Scientist: One lysine on this target, a DUF721 domain-containing protein from a Bacteroidota bacterium, meets an arginine and two aspartates of our starting antibody Fv.

The target is: MMKRSNDRHMSEAVKEMLRNLGLEQKLLQVKLINSWEKVMGKTVANRTTDLLVSDKKLFVSLSSASLRQELFSVRNEICEKLNQEVGEDVISEVIFR

The starting Fv is: VH: QVQLQQPGSELVRPGASVKLSCKASGYFIRIYQMHWVKQRPGQGLEWIGNIFFGSGDTNYNEKFKRKATLTVDTSSNTAYMELSSLTSEDSAVYFCTVQAGYYWGQGTSVTVSS VL: DVVMTQTPLSLPVSLGDQASISCRSSQSVVDSNGNTRLHWYLQKPGQSPKLLIYKVSIRDSGVPDRFSGSGSGTDFTLKISRVEAEDLGVYFCSQDLDELGTFGGGTKLEIK

Predicted starting complex, target first:
Amino acid sequence: MMKRSNDRHMSEAVKEMLRNLGLEQKLLQVKLINSWEKVMGKTVANRTTDLLVSDKKLFVSLSSASLRQELFSVRNEICEKLNQEVGEDVISEVIFR
Amino acid sequence: QVQLQQPGSELVRPGASVKLSCKASGYFIRIYQMHWVKQRPGQGLEWIGNIFFGSGDTNYNEKFKRKATLTVDTSSNTAYMELSSLTSEDSAVYFCTVQAGYYWGQGTSVTVSS
Amino acid sequence: DVVMTQTPLSLPVSLGDQASISCRSSQSVVDSNGNTRLHWYLQKPGQSPKLLIYKVSIRDSGVPDRFSGSGSGTDFTLKISRVEAEDLGVYFCSQDLDELGTFGGGTKLEIK
Repeated sequence: MMKRSNDRHMSEAVKEMLRNLGLEQKLLQVKLINSWEKVMGKTVANRTTDLLVSDKKLFVSLSSASLRQELFSVRNEICEKLNQEVGEDVISEVIFR
Repeated sequence: QVQLQQPGSELVRPGASVKLSCKASGYFIRIYQMHWVKQRPGQGLEWIGNIFFGSGDTNYNEKFKRKATLTVDTSSNTAYMELSSLTSEDSAVYFCTVQAGYYWGQGTSVTVSS
Repeated sequence: DVVMTQTPLSLPVSLGDQASISCRSSQSVVDSNGNTRLHWYLQKPGQSPKLLIYKVSIRDSGVPDRFSGSGSGTDFTLKISRVEAEDLGVYFCSQDLDELGTFGGGTKLEIK
């Protein structure tokens, strides 16, 4: 027989762990976005109009079509370098739009 | 992970020129700008100029426009700064740095000896 | 040119003290994207400068959390909550609003 308060405390502990994991992921995403200029340089960053992490994808909006095409060819290296800078596998791919 | 290699020291005479090197390695070298920074002993830091590895385009601090000439050799990934008409005021440590100070070379100490 | 003024020029401390270094810019260093282009470096004797904090408050990778940056407008502060021996050296602030930047004059953090 399980006590109601005991079940409630286990559920609350699980909720708190899930909340902490969600907060950690959000902080890592912010750190990754803040690393964009360090990895890509000031010139690329100045032509970057938006950065968004969703579902382990980094969405990058650029104001230059020629720059977008050049960076697309090295998108896997960009993904690797951003994760290396953060120290965790935060993203699995980079999407240019 | 960008690595910048500079020679440790150069001893030169007043009135001569010296060509300082900075060899870069790492990913994305062709999209980087190489910056050069001067530090006299016990003094602060001054930006001299920058150069794009890919295009060779340059920007100079007006103070150094008649003193420094920046070039790159893309085949060796090496940036160069030539300092001309050397005086004792040119005695300093010269750093190369990429990404505007995110990665630094170890610096070259230039001594102008009379 | 944007003039960066640091105070104090020398900051004697005991290990474990809190340290606070001020940097003031002669004009705004906010770029057209809204980024405040203010950075902090530590230079130890015989070494090159090393980035500590960029864009006011973002610690570089591997920089301990006892370092914190803050400020707005033209007034900026670097704080070290508990000074350790490895923290001794000269601290520089800088701005890079344009293609090239400028540095503050430096603050020497040294043992009393």

Colleague: All structures here are computed, and so are the binding outcomes drawn from them; nothing is measured. Numbering is sequential along each chain. Antibody residues carry VH or VL, and the rest, like that Lys42, are the target's.

Scientist: Are VH Y27M, VH Y102L and VL N33Y together favourable or unfavourable for binding?

Colleague: Strongly unfavourable, by prediction. Beforehand, VH Tyr27 rests against Glu77 and Lys81, VH Tyr102 lies against Lys38, and VL Asn33 grazes Ala45 and Asn46. The variant has no reliable pose, and I can't single out one substitution.

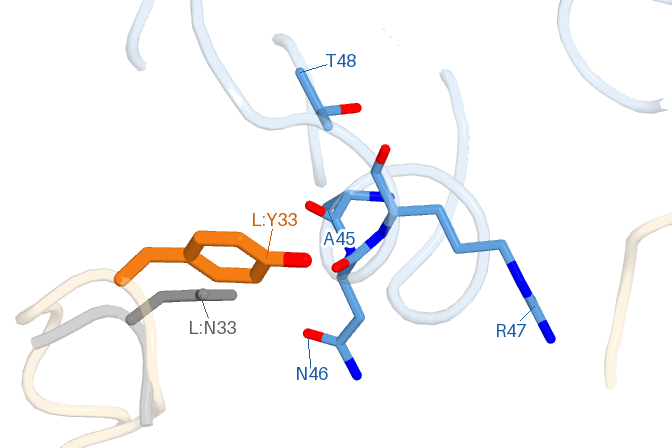
VL N33Y laid onto the earlier pose near Ala45 and Asn46, with the old side chain gray, the new one orange and target residues blue. Throughout, dashed lines are the polar contacts of just the one model drawn; the text goes by what most predictions agree on, which may be fewer bonds.

Scientist: Does combining VH Q33T, VL I58L and VL D60Y weaken binding?

Colleague: Yes, predicted binding falls sharply. VH Gln33 hydrogen-bonds to Thr43 and VL Asp60 forms a salt bridge with Lys38, while VL Ile58 has no steady partner. Replacing both polar groups may be costly, though the new arrangement is uncertain.

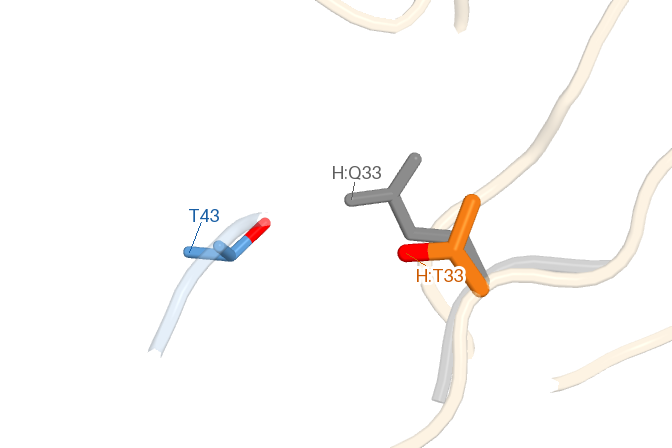
VH Q33T overlaid on the earlier pose beside Thr43.

Scientist: Does the variant with VH F28Y, VH I31G and VL N33D lose affinity?

Colleague: Yes, a large loss is predicted, with no dependable pose. VH Phe28 nestles among Val74, Glu77, Ile78 and Lys81, whereas VH Ile31 and VL Asn33 only brush the target. Burying a hydroxyl or loosening CDR-H1 with glycine could hurt, but neither is tested alone.

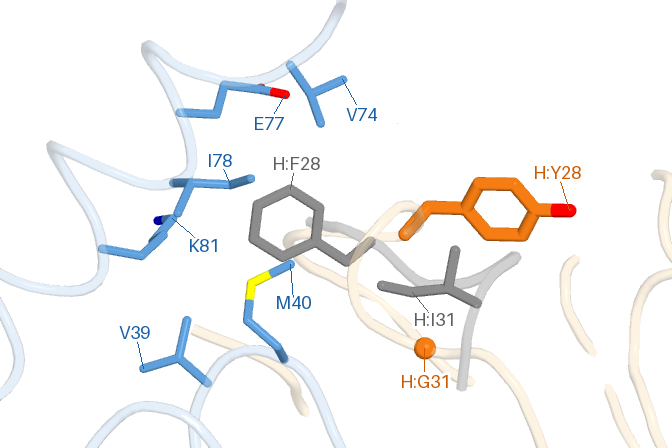
VH F28Y and I31G on the earlier pose near Met40, Val74 and Ile78.

Scientist: Is VH Q33A alone favourable or unfavourable?

Colleague: Unfavourable in the model. Alanine cannot reproduce glutamine's side-chain hydrogen bond to Thr43. That is a plausible cause, although the variant can't be placed with confidence.

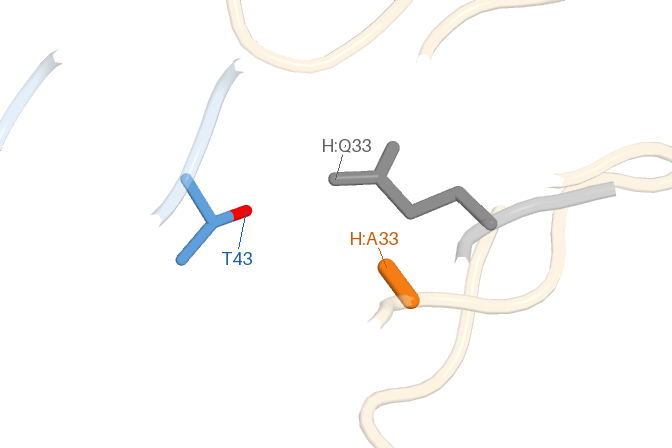
VH Q33A beside Thr43.

Scientist: Does VH Q99K weaken binding?

Colleague: Yes, it is predicted to do so greatly. VH Gln99, in CDR-H3, skims the stretch from Lys38 to Lys42. No clear pose emerges, but a positive charge near those two lysines would probably be repelled.

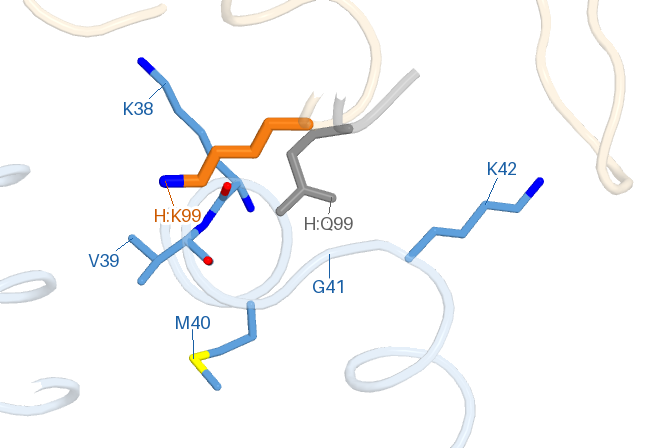
VH Q99K on the earlier pose, alongside Lys38 through Lys42.

Scientist: Does the VH Y102N variant lose affinity?

Colleague: Yes, much of its predicted affinity goes. The tyrosine lies against Lys38, and a small, polar asparagine presumably can't cover that long side chain as a ring does. Its own contacts are unresolved.

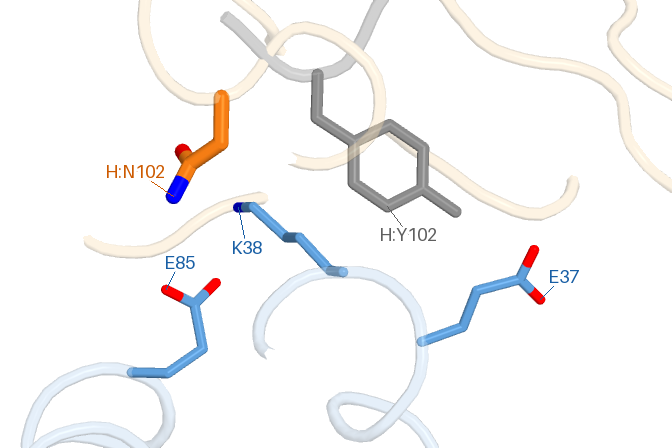
VH Y102N with Glu37, Lys38 and Glu85.

Scientist: Are VH Y102F, VH Y103V and VL D96S favourable as a set?

Colleague: No, they are computed to be very unfavourable, without a settled pose. Serine removes the charge behind VL Asp96's salt bridge to Lys42, and both tyrosines touch Lys38, VH Tyr103 only lightly. This round can't separate their effects.

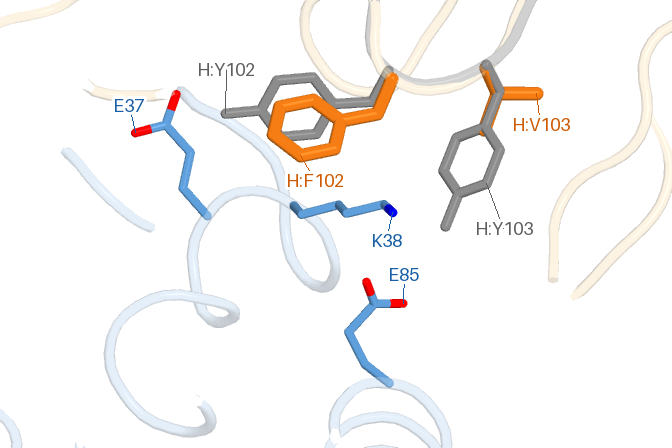
VH Y102F and Y103V on the earlier pose near Glu37, Lys38 and Glu85.

Scientist: Does VH I31F weaken binding?

Colleague: No, it greatly strengthens predicted binding, and this variant becomes the incumbent, the design we build on. Isoleucine hardly reaches Met40, whereas phenylalanine settles against Met40, Val44, Glu70 and Leu71, apparently filling a mostly hydrophobic hollow between helices. Nearby, VH Tyr32 gains contact with Met40 and a hydrogen bond to the Val39 backbone.

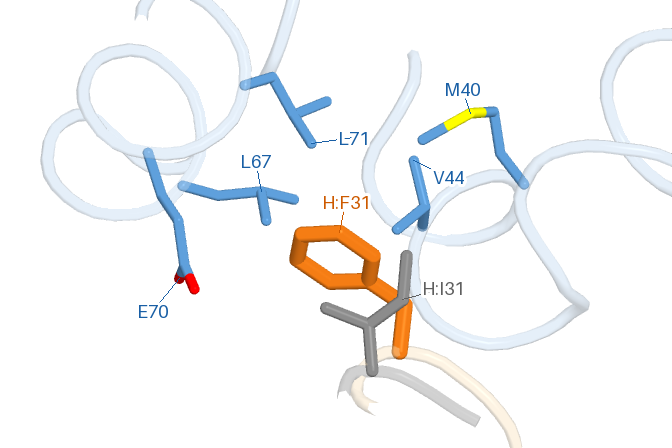
VH I31F among Met40, Val44, Leu67, Glu70 and Leu71.

Scientist: Does the incumbent lose affinity with VL E99D?

Colleague: No, it gains predicted affinity, so the substitution stays. The CDR-L3 glutamate has no consistent contact, but aspartate forms a salt bridge with Lys42, perhaps because the shorter chain positions its charge better. The VH Phe31 backbone also gains hydrogen bonds to Lys42 and Thr43, while VH Gln33 loses its bond to Thr43.

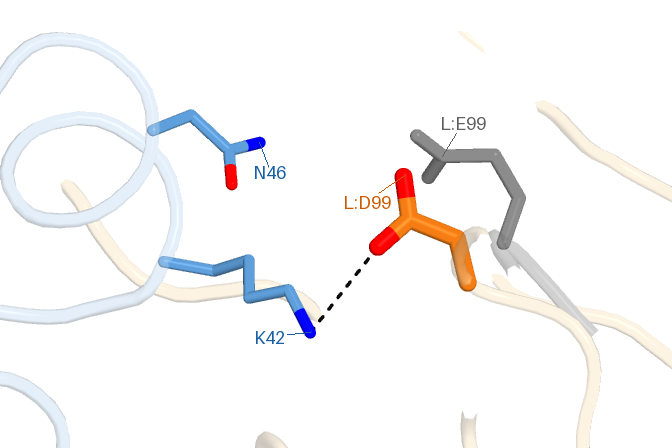
VL E99D near Lys42 and Asn46, with the old binder laid onto the new pose.

Scientist: Is VH F28M favourable or unfavourable?

Colleague: Markedly unfavourable, by prediction. In the incumbent, the ring touches Val39, Met40, Ile78 and Lys81. Methionine keeps Met40 and Ile78 and adds Val74, but gives up the other two, and VH Phe31 loses its backbone hydrogen bonds. The rigid ring may help seat the whole loop.

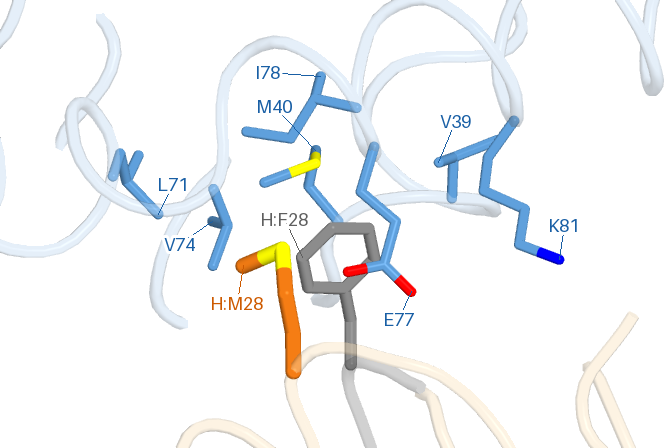
VH F28M amid Val39, Met40, Val74, Ile78 and Lys81.

Scientist: Does VH Q99Y weaken binding?

Colleague: Yes, severely in the model. The glutamine now hydrogen-bonds to the Glu37 backbone and fits against Gly41 and Lys42. Tyrosine may be too bulky there, though there is no trustworthy pose to show it.

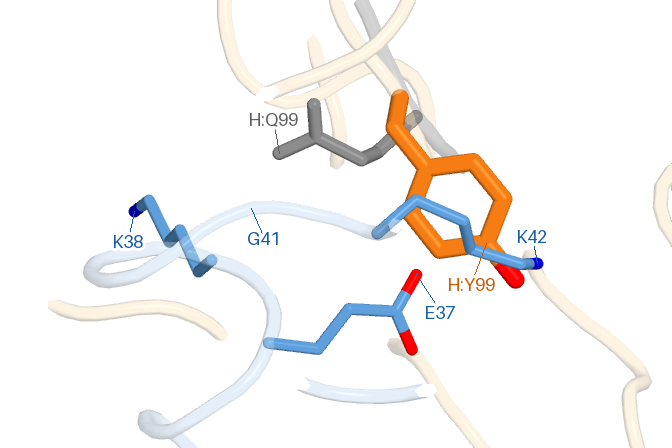
VH Q99Y on the earlier pose near Glu37, Gly41 and Lys42.

Scientist: Does a variant with VH Q33S, Q99D and Y102F lose affinity?

Colleague: No, a gain is predicted, and all three join the incumbent. VH Ser33 retains only a trace of glutamine's contact with Lys42. VH Asp99 hydrogen-bonds to the backbone of Lys42 instead of Glu37, and its charge may suit the nearby lysines. VH Phe102 still covers Glu37 and Lys38, and VL Ser61 gains a hydrogen bond to Glu85. The credit belongs to the set.

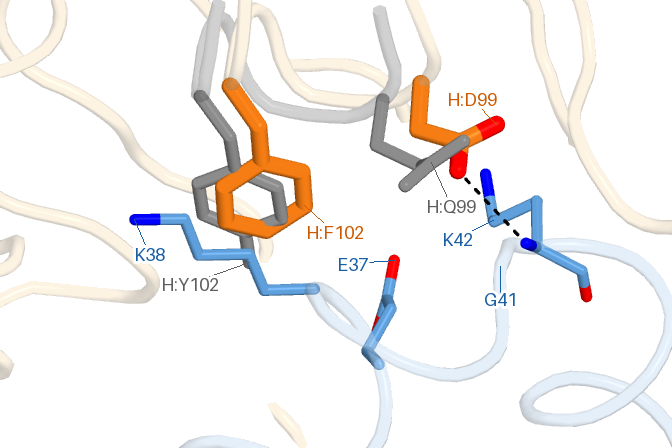
VH Q99D and Y102F with Glu37, Lys38, Gly41 and Lys42.

Scientist: Are VH Y27N, D99Y and F102Y together favourable or unfavourable?

Colleague: The prediction is highly unfavourable. VH Asn27 trades packing against Glu77 for a hydrogen bond, VH Tyr99 loses the Gly41 contact and the bond to the Lys42 backbone, and VH Tyr102 keeps the same partners. VH Tyr99 is a suspect, given its earlier showing alone.

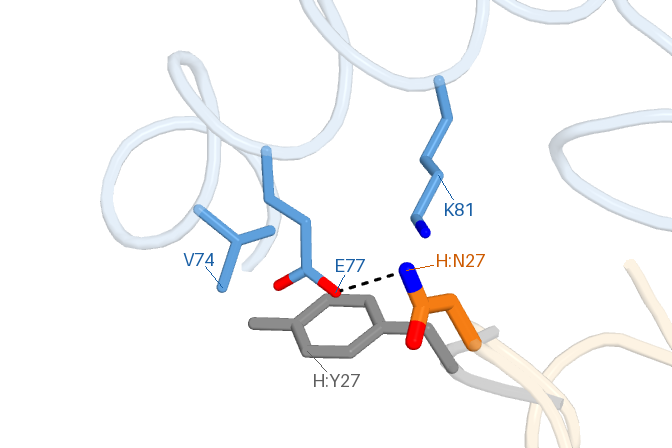
VH Y27N beside Val74, Glu77 and Lys81.

Scientist: Do VH Y27H, VH F102S and VL S61H weaken binding?

Colleague: Yes, modelled binding drops steeply. VH His27 hydrogen-bonds to Lys81 but leaves Glu77, VH Ser102 abandons Glu37 and Lys38 for a bond to Lys42, and VL His61 loses Glu85. The pose shifts and VH Phe31's backbone bonds disappear, so the new polar contacts seem poor compensation.

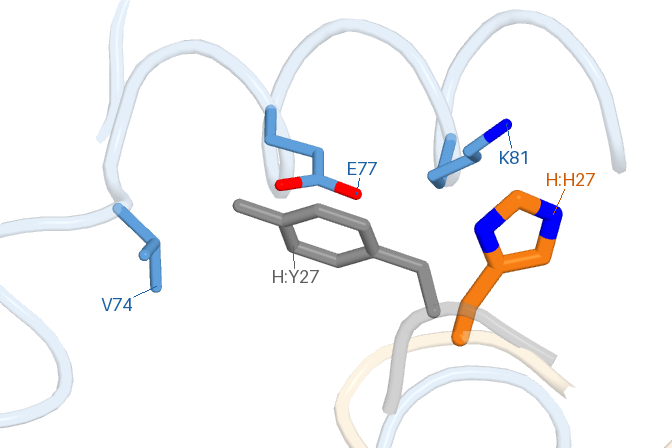
VH Y27H beside Val74, Glu77 and Lys81.

Scientist: Does the VH F102H variant lose affinity?

Colleague: Yes, a loss is predicted. Histidine keeps the contact with Lys38 but not Glu37, and VH Tyr32 no longer rests on Val39. A smaller, more polar ring probably covers this helix less well.

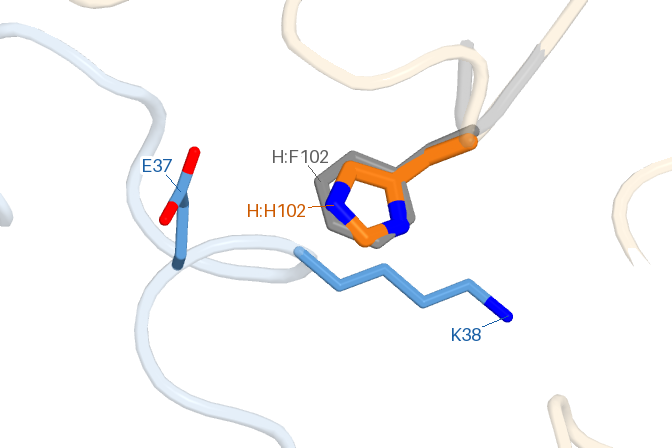
VH F102H with Glu37 and Lys38.

Scientist: Which design comes out best overall?

Colleague: The incumbent, carrying VH I31F, Q33S, Q99D and Y102F plus VL E99D. It is predicted to bind far better than the start, with a confidently modelled interface.

Its sequence is: VH: QVQLQQPGSELVRPGASVKLSCKASGYFIRFYSMHWVKQRPGQGLEWIGNIFFGSGDTNYNEKFKRKATLTVDTSSNTAYMELSSLTSEDSAVYFCTVDAGFYWGQGTSVTVSS VL: DVVMTQTPLSLPVSLGDQASISCRSSQSVVDSNGNTRLHWYLQKPGQSPKLLIYKVSIRDSGVPDRFSGSGSGTDFTLKISRVEAEDLGVYFCSQDLDDLGTFGGGTKLEIK

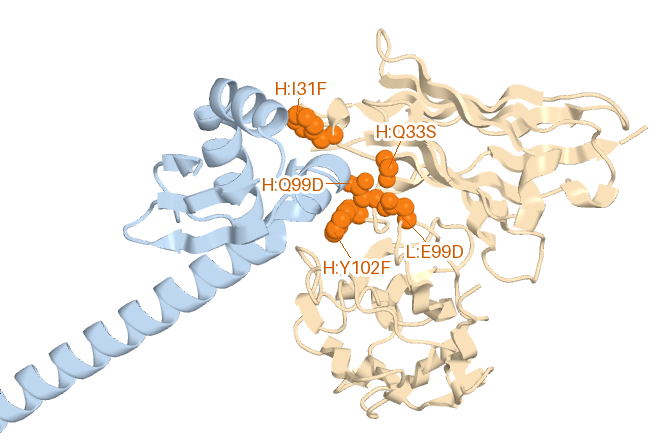
The final complex, target pale blue and binder pale orange, with side chains that differ from the start as orange spheres.

Scientist: So what does this target want from a binder?

Colleague: The predictions favour an aromatic CDR-H1: VH Phe31 against Val44, Leu67 and Leu71, VH Phe28 against Met40 and Ile78, VH Tyr27 over Glu77 and Lys81, and VH Tyr32 along Val39. They also favour phenylalanine or tyrosine at VH position 102, covering Glu37 and Lys38.

Around the lysines, they favour short acidic side chains. VL Asp96 and VL Asp99 form salt bridges with Lys42, VH Asp99 bonds to its backbone, and VL Asp60 pairs with Lys38. They argue against lysine or tyrosine at VH position 99, methionine at VH position 28, and smaller polar residues at VH position 102.